Side-chain swaps in a minibinder for a Dielma fastidiosa acetyltransferase

A phenylalanine stands out from a helix of our target, a putative acetyltransferase from Dielma fastidiosa, and two helices of a 79-residue minibinder meet around its ring. Every complex described here is a computed model, so the structures and the binding outcomes are predictions, not measurements.

Target sequence: METKRLILRKFAQRDLFDFFEYASQSDVGINAGWKPHVKISESFEILKNFIASDEILGIEEKASHKLIGSVGLHLDERFRRGIASRELGYVLNHDYWGHGYMSEAVSAVLYVGFVNMHLEIITCGHYPKNDRSRKVIEKNGFKYEGLIRHHSRLYTGEIMDLCQYSITREEYIQKK

Starting binder: GIEAFLEALENAGDDNDFWNESREIEIEAVREIIEDNDDEEEIRDLIIERLVVLWDKMSERGILPQILPKLGAILFADN

Structure prediction before any mutation:
């Protein structure tokens, strides 16, 4: 799947070193709730899972052919019965922040989710201080649902609330 | 491609003893992988796995493994 500047595609083994570059950055994974990778062997094992997965895509920048991030629609197991639902998650290499790449990727993934996968709702959340993620979420038409108190514990031991959002298929189609 | 990768590895000697010793071991291992396997995708998978192990070993010794991403790029390039 292509956008103006990006290719959203399955991960491949050739992505290992670009993946490790952003997976090892101290401020990338923590905003998505996971620990920065220290050894490239950690990235190698996770990359095998991404290659096998149907839930996650790599974000390739066309100009450089570089893998600069990930975006996924993950199974949402908690509160919905009989509704086709997925949770949006994403990360971007720190050096590529500030260029609208994440909003561009999210917009494309919403099309995949609602049109190709026939999802009825997509959810997404951010930690309260993550203003960058909030702006991406709001720009893509998500509606705020509320604060989930004590949603998760980070690898640092810190307890985090989650600002939760969603967008329905009907809202997506109207906004088109 | 695979042959370009092996050539680049053969020419990548420097003044670091650990790297040069590791490089010679890897050259022999890669030649055996190529000889023992018919599938290019399997060959590349086996080579990248060896680079992962080598990267972590170099990092533990304080040696910057900057050559390894360059070799990886050659491995996956269209010849």
């Amino acid at each position: 799947m292509e956008t103006k500047r990006l290719i959203l595609r399955k991960f491949a083994q050739r992505d290992l070193f670009d993946f490790f570059e952003y997976a090892s950055q101290s401020d990338v994974g923590i905003n998505a709730g996971w620990k920065p990778h220290v050894k490239i062997s950690e990235s190698f094992e996770i990359l095998k899972n991404f290659i096998a997965s149907d839930e996650i895509l790599g974000i390739e920048e066309k100009a450089s052919h570089k893998l600069i991030g990930s975006v996924g629609l993950h199974l949402d197991e908690r509160f919905r019965r009989g509704i086709a639902s997925r949770e949006l998650g994403y990360v971007l290499n720190h050096d590529y922040w500030g260029h609208g790449y994440m909003s561009e990727a999210v917009s494309a993934v919403l099309y995949v989710g609602f049109v190709n996968m026939h999802l009825e709702i997509i959810t997404c959340g951010h930690y309260p201080k993550n203003d960058r993620s909030r702006k991406v979420i709001e720009k893509n038409g998500f509606k705020y649902e509320g604060l989930i108190r004590h949603h998760s514990r980070l690898y640092t031991g810190e307890i985090m609330d989650l600002c939760q959002y969603s967008i329905t298929r009907e809202e997506y189609i109207q906004k088109k | 491609g695979i042959e370009a990768f092996l050539e680049a590895l053969e020419n990548a000697g420097d003044d670091n003893d650990f790297w040069n010793e590791s490089r010679e071991i890897e050259i022999e291992a890669v030649r055996e992988i190529i000889e023992d396997n018919d599938d290019e995708e399997e060959i590349r998978d086996l080579i990248i796995e060896r680079l992962v192990v080598l990267w972590d070993k170099m990092s533990e010794r304080g040696i910057l493994p900057q050559i390894l991403p360059k070799l990886g790029a050659i491995l996956f390039a269209d010849n």

That phenylalanine is F17. With L16, F20, I40 and F44 it makes a nonpolar patch on the target, bordered by Q13, R14, K39 and S41. The binder covers the site with helices 3 and 4. Each step swaps binder residues in the current lead, the best design so far, and is judged against it.

1. What happens with D38S, W55Y and E60G together? On helix 3, W55 lies against target F17, F20 and I40, and E60 forms a salt bridge with target K39. D38, in a loop, has no lasting contact. Result: Computed binding goes down sharply, and we keep the starting design. The model cannot place this variant reliably, so there are no new contacts to read. Losing the charge pair and putting flexible glycine in a helix are plausible causes, but no swap is tested alone.

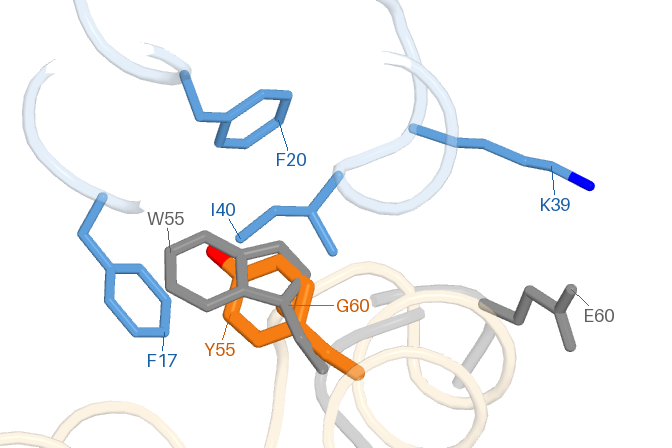
W55Y and E60G near target F17, F20, K39 and I40, with old side chains gray, new ones orange and target residues blue. Only one of the repeated predictions is pictured each time, with dashes for its possible hydrogen bonds; the text goes by what most predictions agree on, which may be fewer bonds.

2. How do the aliphatic swaps E49L, P69I and F76V fare? E49 rests on target F44, while on helix 4, P69 meets target F17 and F76 covers target Q13 and R14. Result: Predicted affinity is lower. L49 still meets F44, but I69 leaves F17 and V76 reaches only R14. Binder D45 picks up Q13, while binder I48 loses F17 and D56 loses its hydrogen bond to the backbone of target S41. A looser hold by helix 4 may shift the whole binder.

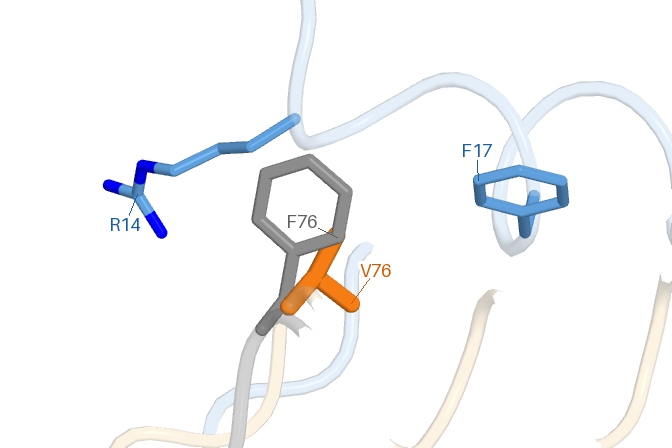
F76V near target R14 and F17, with the old binder laid onto the new pose.

3. What about E49G, V52M and L68K? E49 touches target F44, V52 sits among target I40, S41 and F44, and L68 on helix 4 grazes target F17. Result: The variant is far less likely to bind, by the model, and no dependable arrangement emerges. Methionine might crowd its neighbors, glycine might weaken helix 3, or lysine might bring charge too near the nonpolar patch.

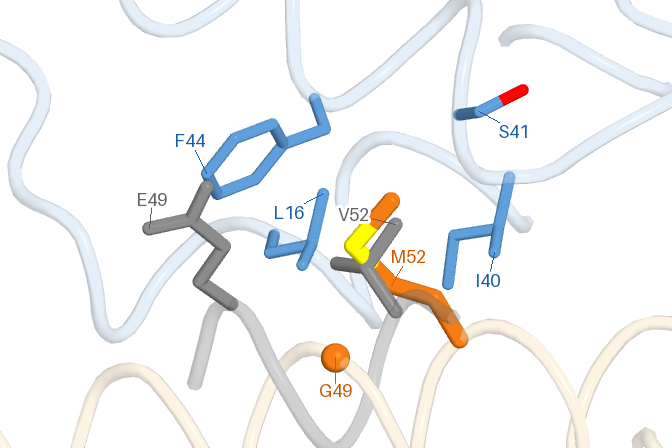
V52M and E49G beside target L16, I40, S41 and F44.

4. What follows from E49I, D56S and G72K? D56 on helix 3 leans on target K39 and hydrogen-bonds to the backbone of I40 and S41, as well as the S41 side chain. E49 meets target F44, and G72 on helix 4 skims target F17. Result: These swaps are predicted to impair binding severely, leaving no trustworthy pose. A carboxylate suits backbone NH groups at the start of a helix, and short, neutral serine probably cannot replace it, though the other swaps may share the blame.

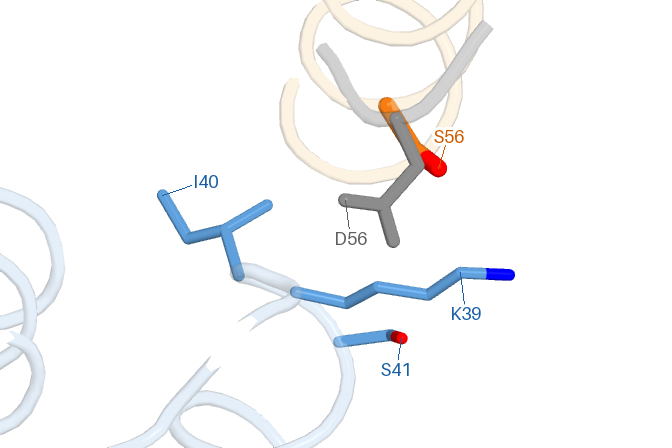
D56S near target K39, I40 and S41, with the variant laid onto the earlier design's pose.

5. What does W55Y do alone, exchanging the double ring that lies on target F17, F20 and I40 for a single one? Result: Computed binding goes up, and this variant becomes the current lead. Y55 keeps the same partners. Around target F17, binder L51 comes into contact as I48 and P69 withdraw. The smaller aromatic seems to fit the patch more comfortably. The loss in step 1 now points toward D38S or, more plausibly, E60G.

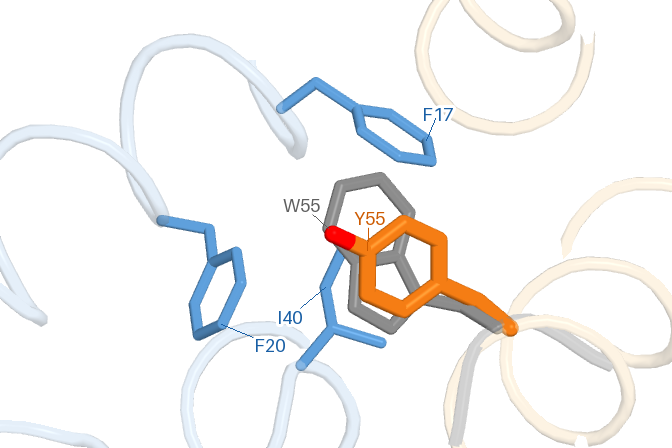
W55Y against target F17, F20 and I40.

6. Where do I48L, L64D and F76Y take us? I48 on helix 3 now touches target L16 and F44, F76 lies along target Q13 and R14, and loop residue L64 has no regular partner on the target. Result: Predicted affinity is higher, and all three swaps carry forward. L48 spans target Q13, L16, F17 and F44, while Y76 keeps only R14 and D64 stays out of contact. Binder D45 gains Q13, and P69 returns to F17. Leucine branches farther from the backbone than isoleucine, which may explain its wider reach, but the gain belongs to the group.

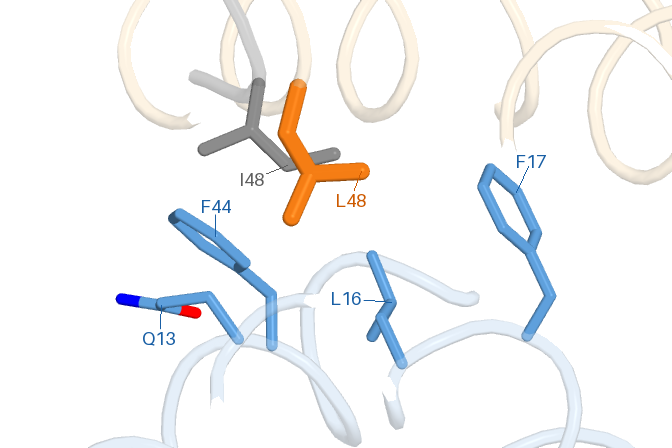
I48L among target Q13, L16, F17 and F44.

7. What if Y55I, P69L and G72Y reshape the surroundings of target F17? Y55 and P69 both press on that ring, G72 just brushes it, and Y55 also meets target F20 and I40. Result: Computed binding goes down steeply. Y72 lies against target R14 and F17 and hydrogen-bonds to the backbone of Q13, R14 and L16, and L69 retains F17. However, I55 misses F20, and binder L48 loses F17. Added contacts apparently need not make up for disturbed central packing.

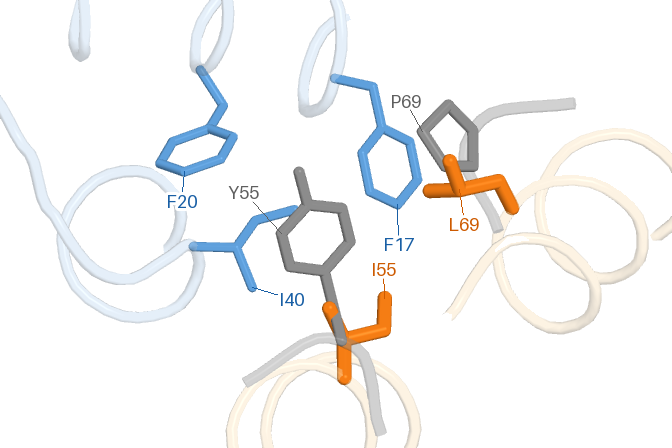
Y55I and P69L with target F17, F20 and I40.

8. How do I2P, D45S and Y76F compare? I2 on helix 1 makes no stable target contact, D45 on helix 3 rests against target Q13, and Y76 touches target R14. Result: This variant is more likely to bind, by the model, and becomes the current lead. S45 hydrogen-bonds to Q13, the restored F76 covers both Q13 and R14, and P2 remains off the interface. Better engagement of Q13 is a reasonable explanation, although we cannot divide the credit.

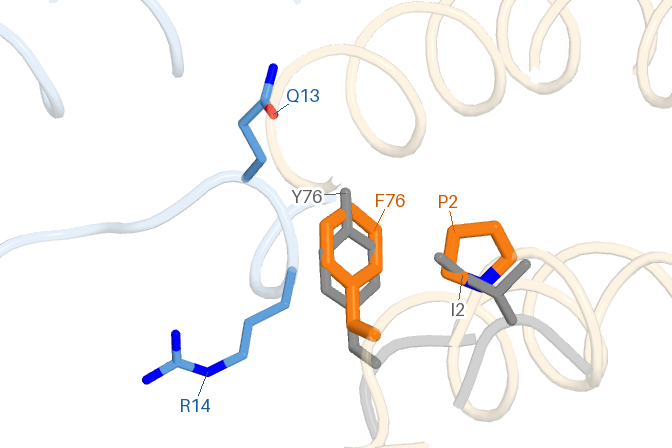
Y76F and I2P, shown with target Q13 and R14.

9. What does P69Y do, putting an aromatic ring where proline meets target F17? Result: The swap is predicted to impair binding. Y69 still contacts F17, so the contacts alone do not explain the drop. Perhaps compact, rigid proline sets the local shape of helix 4.

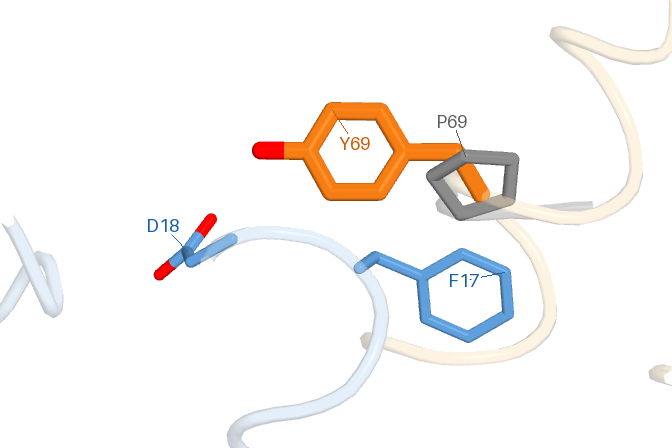
P69Y beside target F17 and D18.

10. And E60W, which replaces the salt-bridge partner of target K39 with a large neutral ring? Result: Predicted affinity is much lower. W60 finds no lasting partner. Binder Y55 loses target F17 and F20, and P69 also leaves F17 as L68 moves onto it. The charge pair at the rim probably helps position the binder over the patch, which would fit step 1 too.

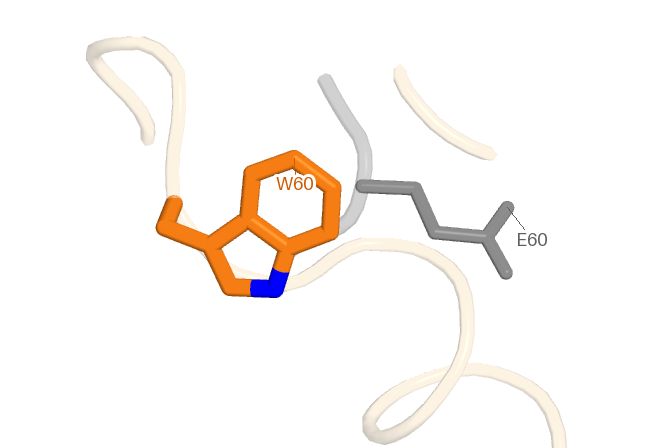
E60W, with the old binder laid onto the new pose and no target residue near enough to draw.

11. What should we expect from E3L, D36E and I67K? These positions lie on helices 1, 2 and 4, and none consistently touches the target. Result: Computed binding is essentially unchanged, and the swaps are not kept. The new side chains also stay off the interface, which likely explains why they are tolerated.

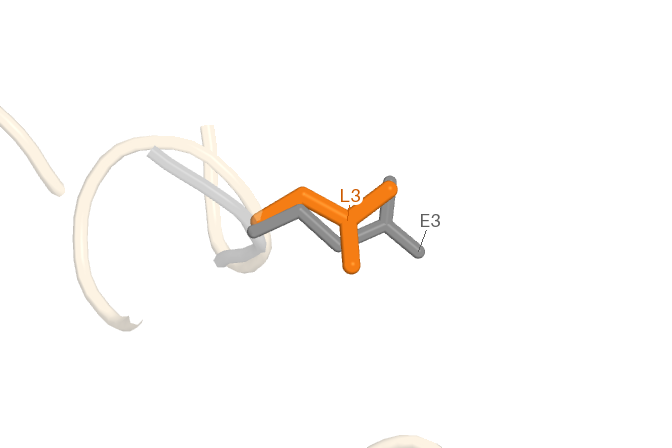
E3L, with no target residue close enough to show.

12. How does the site respond to L48Y, D56K and L68F? L48 contacts target Q13, L16, F17 and F44, D56 hydrogen-bonds to target I40 and S41 beside K39, and L68 lightly touches F17. Result: By the model, the variant is much less likely to bind, and its placement is uncertain. Lysine cannot accept the hydrogen bonds that aspartate does, and it may repel K39. The added rings could also crowd the patch.

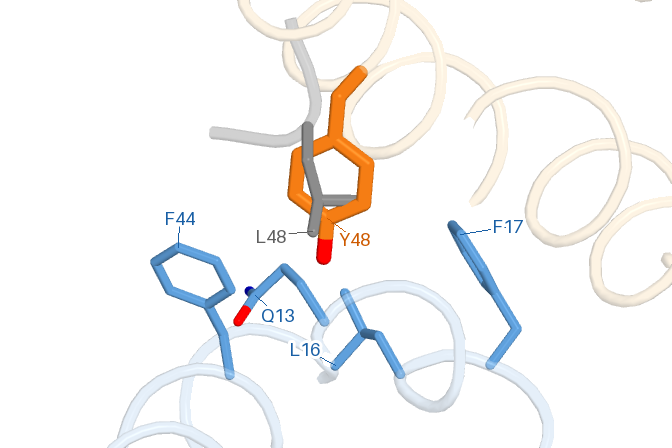
L48Y with target Q13, L16, F17 and F44.

13. What does Y55L do alone, setting an aliphatic side chain where tyrosine meets target F17, F20 and I40? Result: Computed binding goes down. L55 holds F17 and I40 but misses F20, just as isoleucine does in step 7. Reaching across this part of the patch seems to take an aromatic ring.

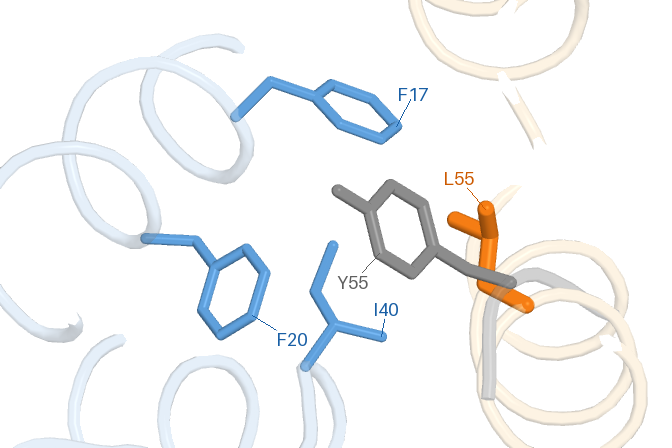
Y55L against target F17, F20 and I40.

14. What comes of L48I, L51H and Y55F, all on helix 3? L48 touches target Q13, L16, F17 and F44, L51 now only grazes F17, and Y55 covers F17, F20 and I40. Result: Predicted affinity is far lower. I48 loses Q13, while H51 and F55 keep their predecessors' contacts, a small change for so large a drop. Isoleucine's shape, a polar histidine beside F17 or the missing tyrosine hydroxyl could each contribute.

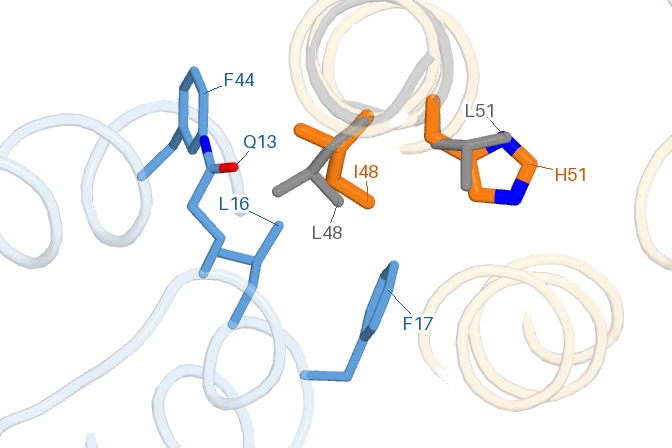
L48I and L51H near target Q13, L16, F17 and F44.

15. What if V52A trims the valine seated among target I40, S41 and F44? Result: The design is less likely to bind, by the model. A52 only skims those residues and target L16, and binder E49 ends up near the like-charged target E45. Alanine probably leaves this space underfilled.

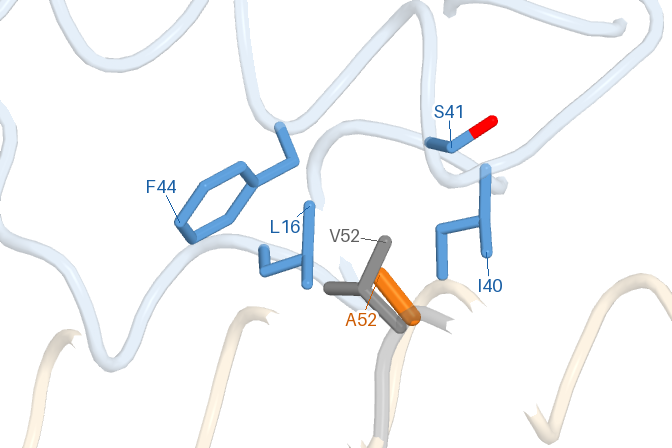
V52A facing target L16, I40, S41 and F44.

16. How about a longer side chain there, V52M, along with E41T and P69S? V52 meets target I40, S41 and F44, binder E41 on helix 3 brushes target Q13, and P69 rests on target F17. Result: The combination is predicted to impair binding greatly. M52 and S69 keep the same partners, but T41 drifts out of contact and binder L48 loses target F44. Methionine may wedge the surfaces apart, consistent with step 3, though neither step isolates it.

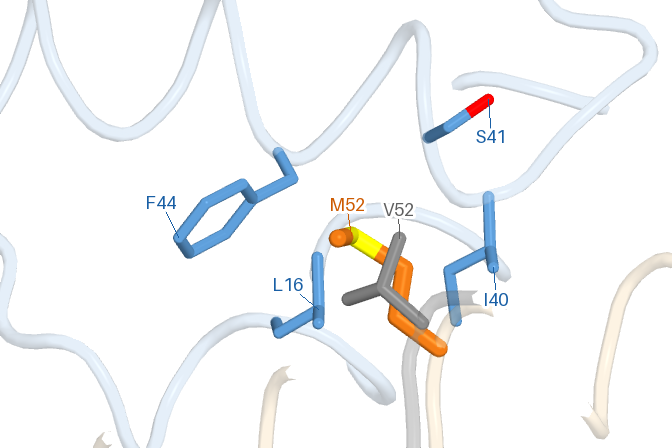
V52M facing target L16, I40, S41 and F44.

17. What do S45R, L48F and F76H do around target Q13? S45 hydrogen-bonds to it, L48 touches it along with target L16, F17 and F44, and F76 covers it and R14. Result: Computed binding goes down a long way. R45 scarcely reaches Q13, H76 hydrogen-bonds to it while resting on R14, and F48 retains leucine's partners. The contacts only partly explain this. Extra bulk at 48, or arginine's charge in the neighborhood of target R14, may be costly.

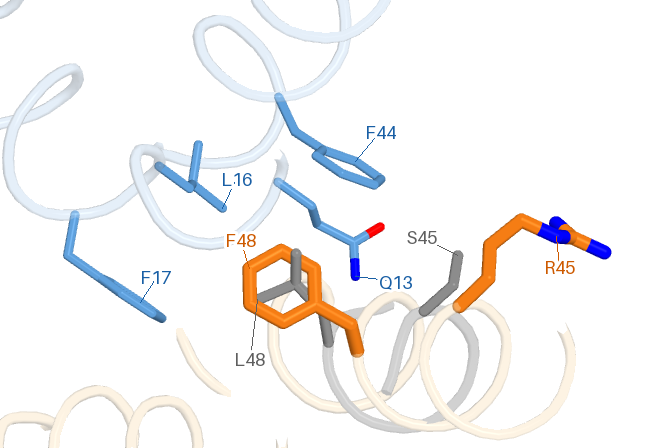
L48F and S45R with target Q13, L16, F17 and F44.

18. What is the effect of L51E, D56N and F76W? L51 grazes target F17, D56 lies against target K39 while hydrogen-bonding to I40 and S41, and F76 meets target Q13 and R14. Result: Predicted affinity is much lower. N56 keeps only the bond to the S41 side chain, and binder V52 loses I40. E51 has no stable contact, while W76 preserves those of phenylalanine. The lost backbone hydrogen bonds are a likely cause, though a new charge near the nonpolar patch may also matter.

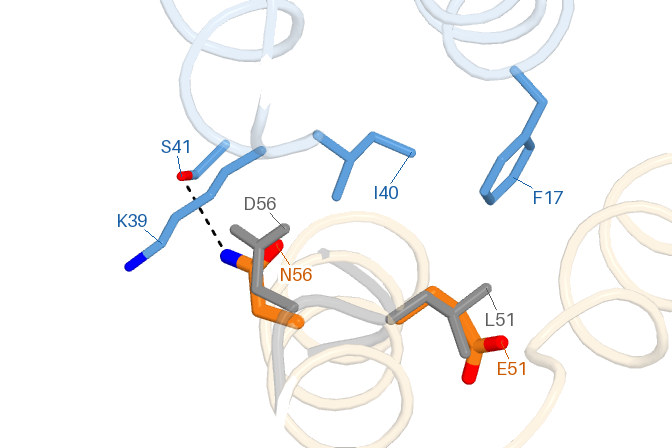
D56N and L51E near target F17, K39, I40 and S41.

The best design overall comes from step 8, and its predicted affinity is far higher than that of the start. It carries I2P, D45S, I48L, W55Y and L64D, with position 76 back at phenylalanine.

Final binder: GPEAFLEALENAGDDNDFWNESREIEIEAVREIIEDNDDEEEIRSLILERLVVLYDKMSERGIDPQILPKLGAILFADN

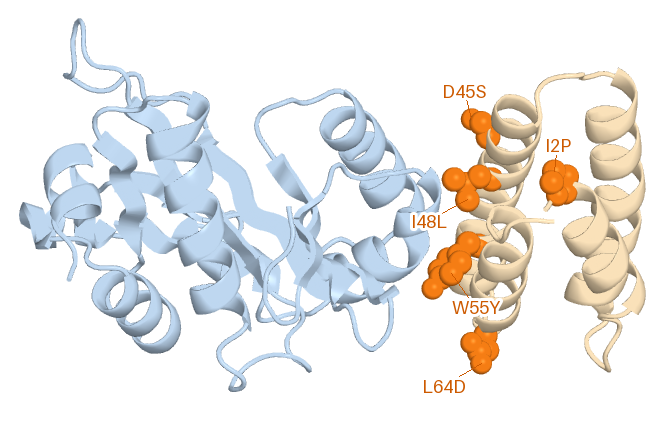
The whole final complex, with the target pale blue, the binder pale orange and side chains that differ from the start as orange spheres.

So what does this target want from a binder? The predictions favor a helix with closely fitted nonpolar side chains over target L16, F17, F20, I40 and F44: leucine at 48, valine at 52 and tyrosine at 55, with E49 flanking F44. Single swaps support tyrosine over tryptophan or leucine, and valine over alanine. The case for L48 rests on grouped swaps.

At one rim, the models favor acidic residues, with binder D56 gripping the backbone of target I40 and S41 and binder E60 pairing with K39. At the other, they favor a small hydrogen-bonding residue at 45 for target Q13 and phenylalanine at 76 across Q13 and R14. Proline at 69 completes the packing on target F17. Of these positions, only 60 and 69 are tested alone.

The predictions argue against removing either of those acids, giving up the ring at 55, shrinking 52 or replacing the proline at 69. More tentatively, they disfavor extra bulk at 48 or 52 and polar side chains at 51, beside target F17.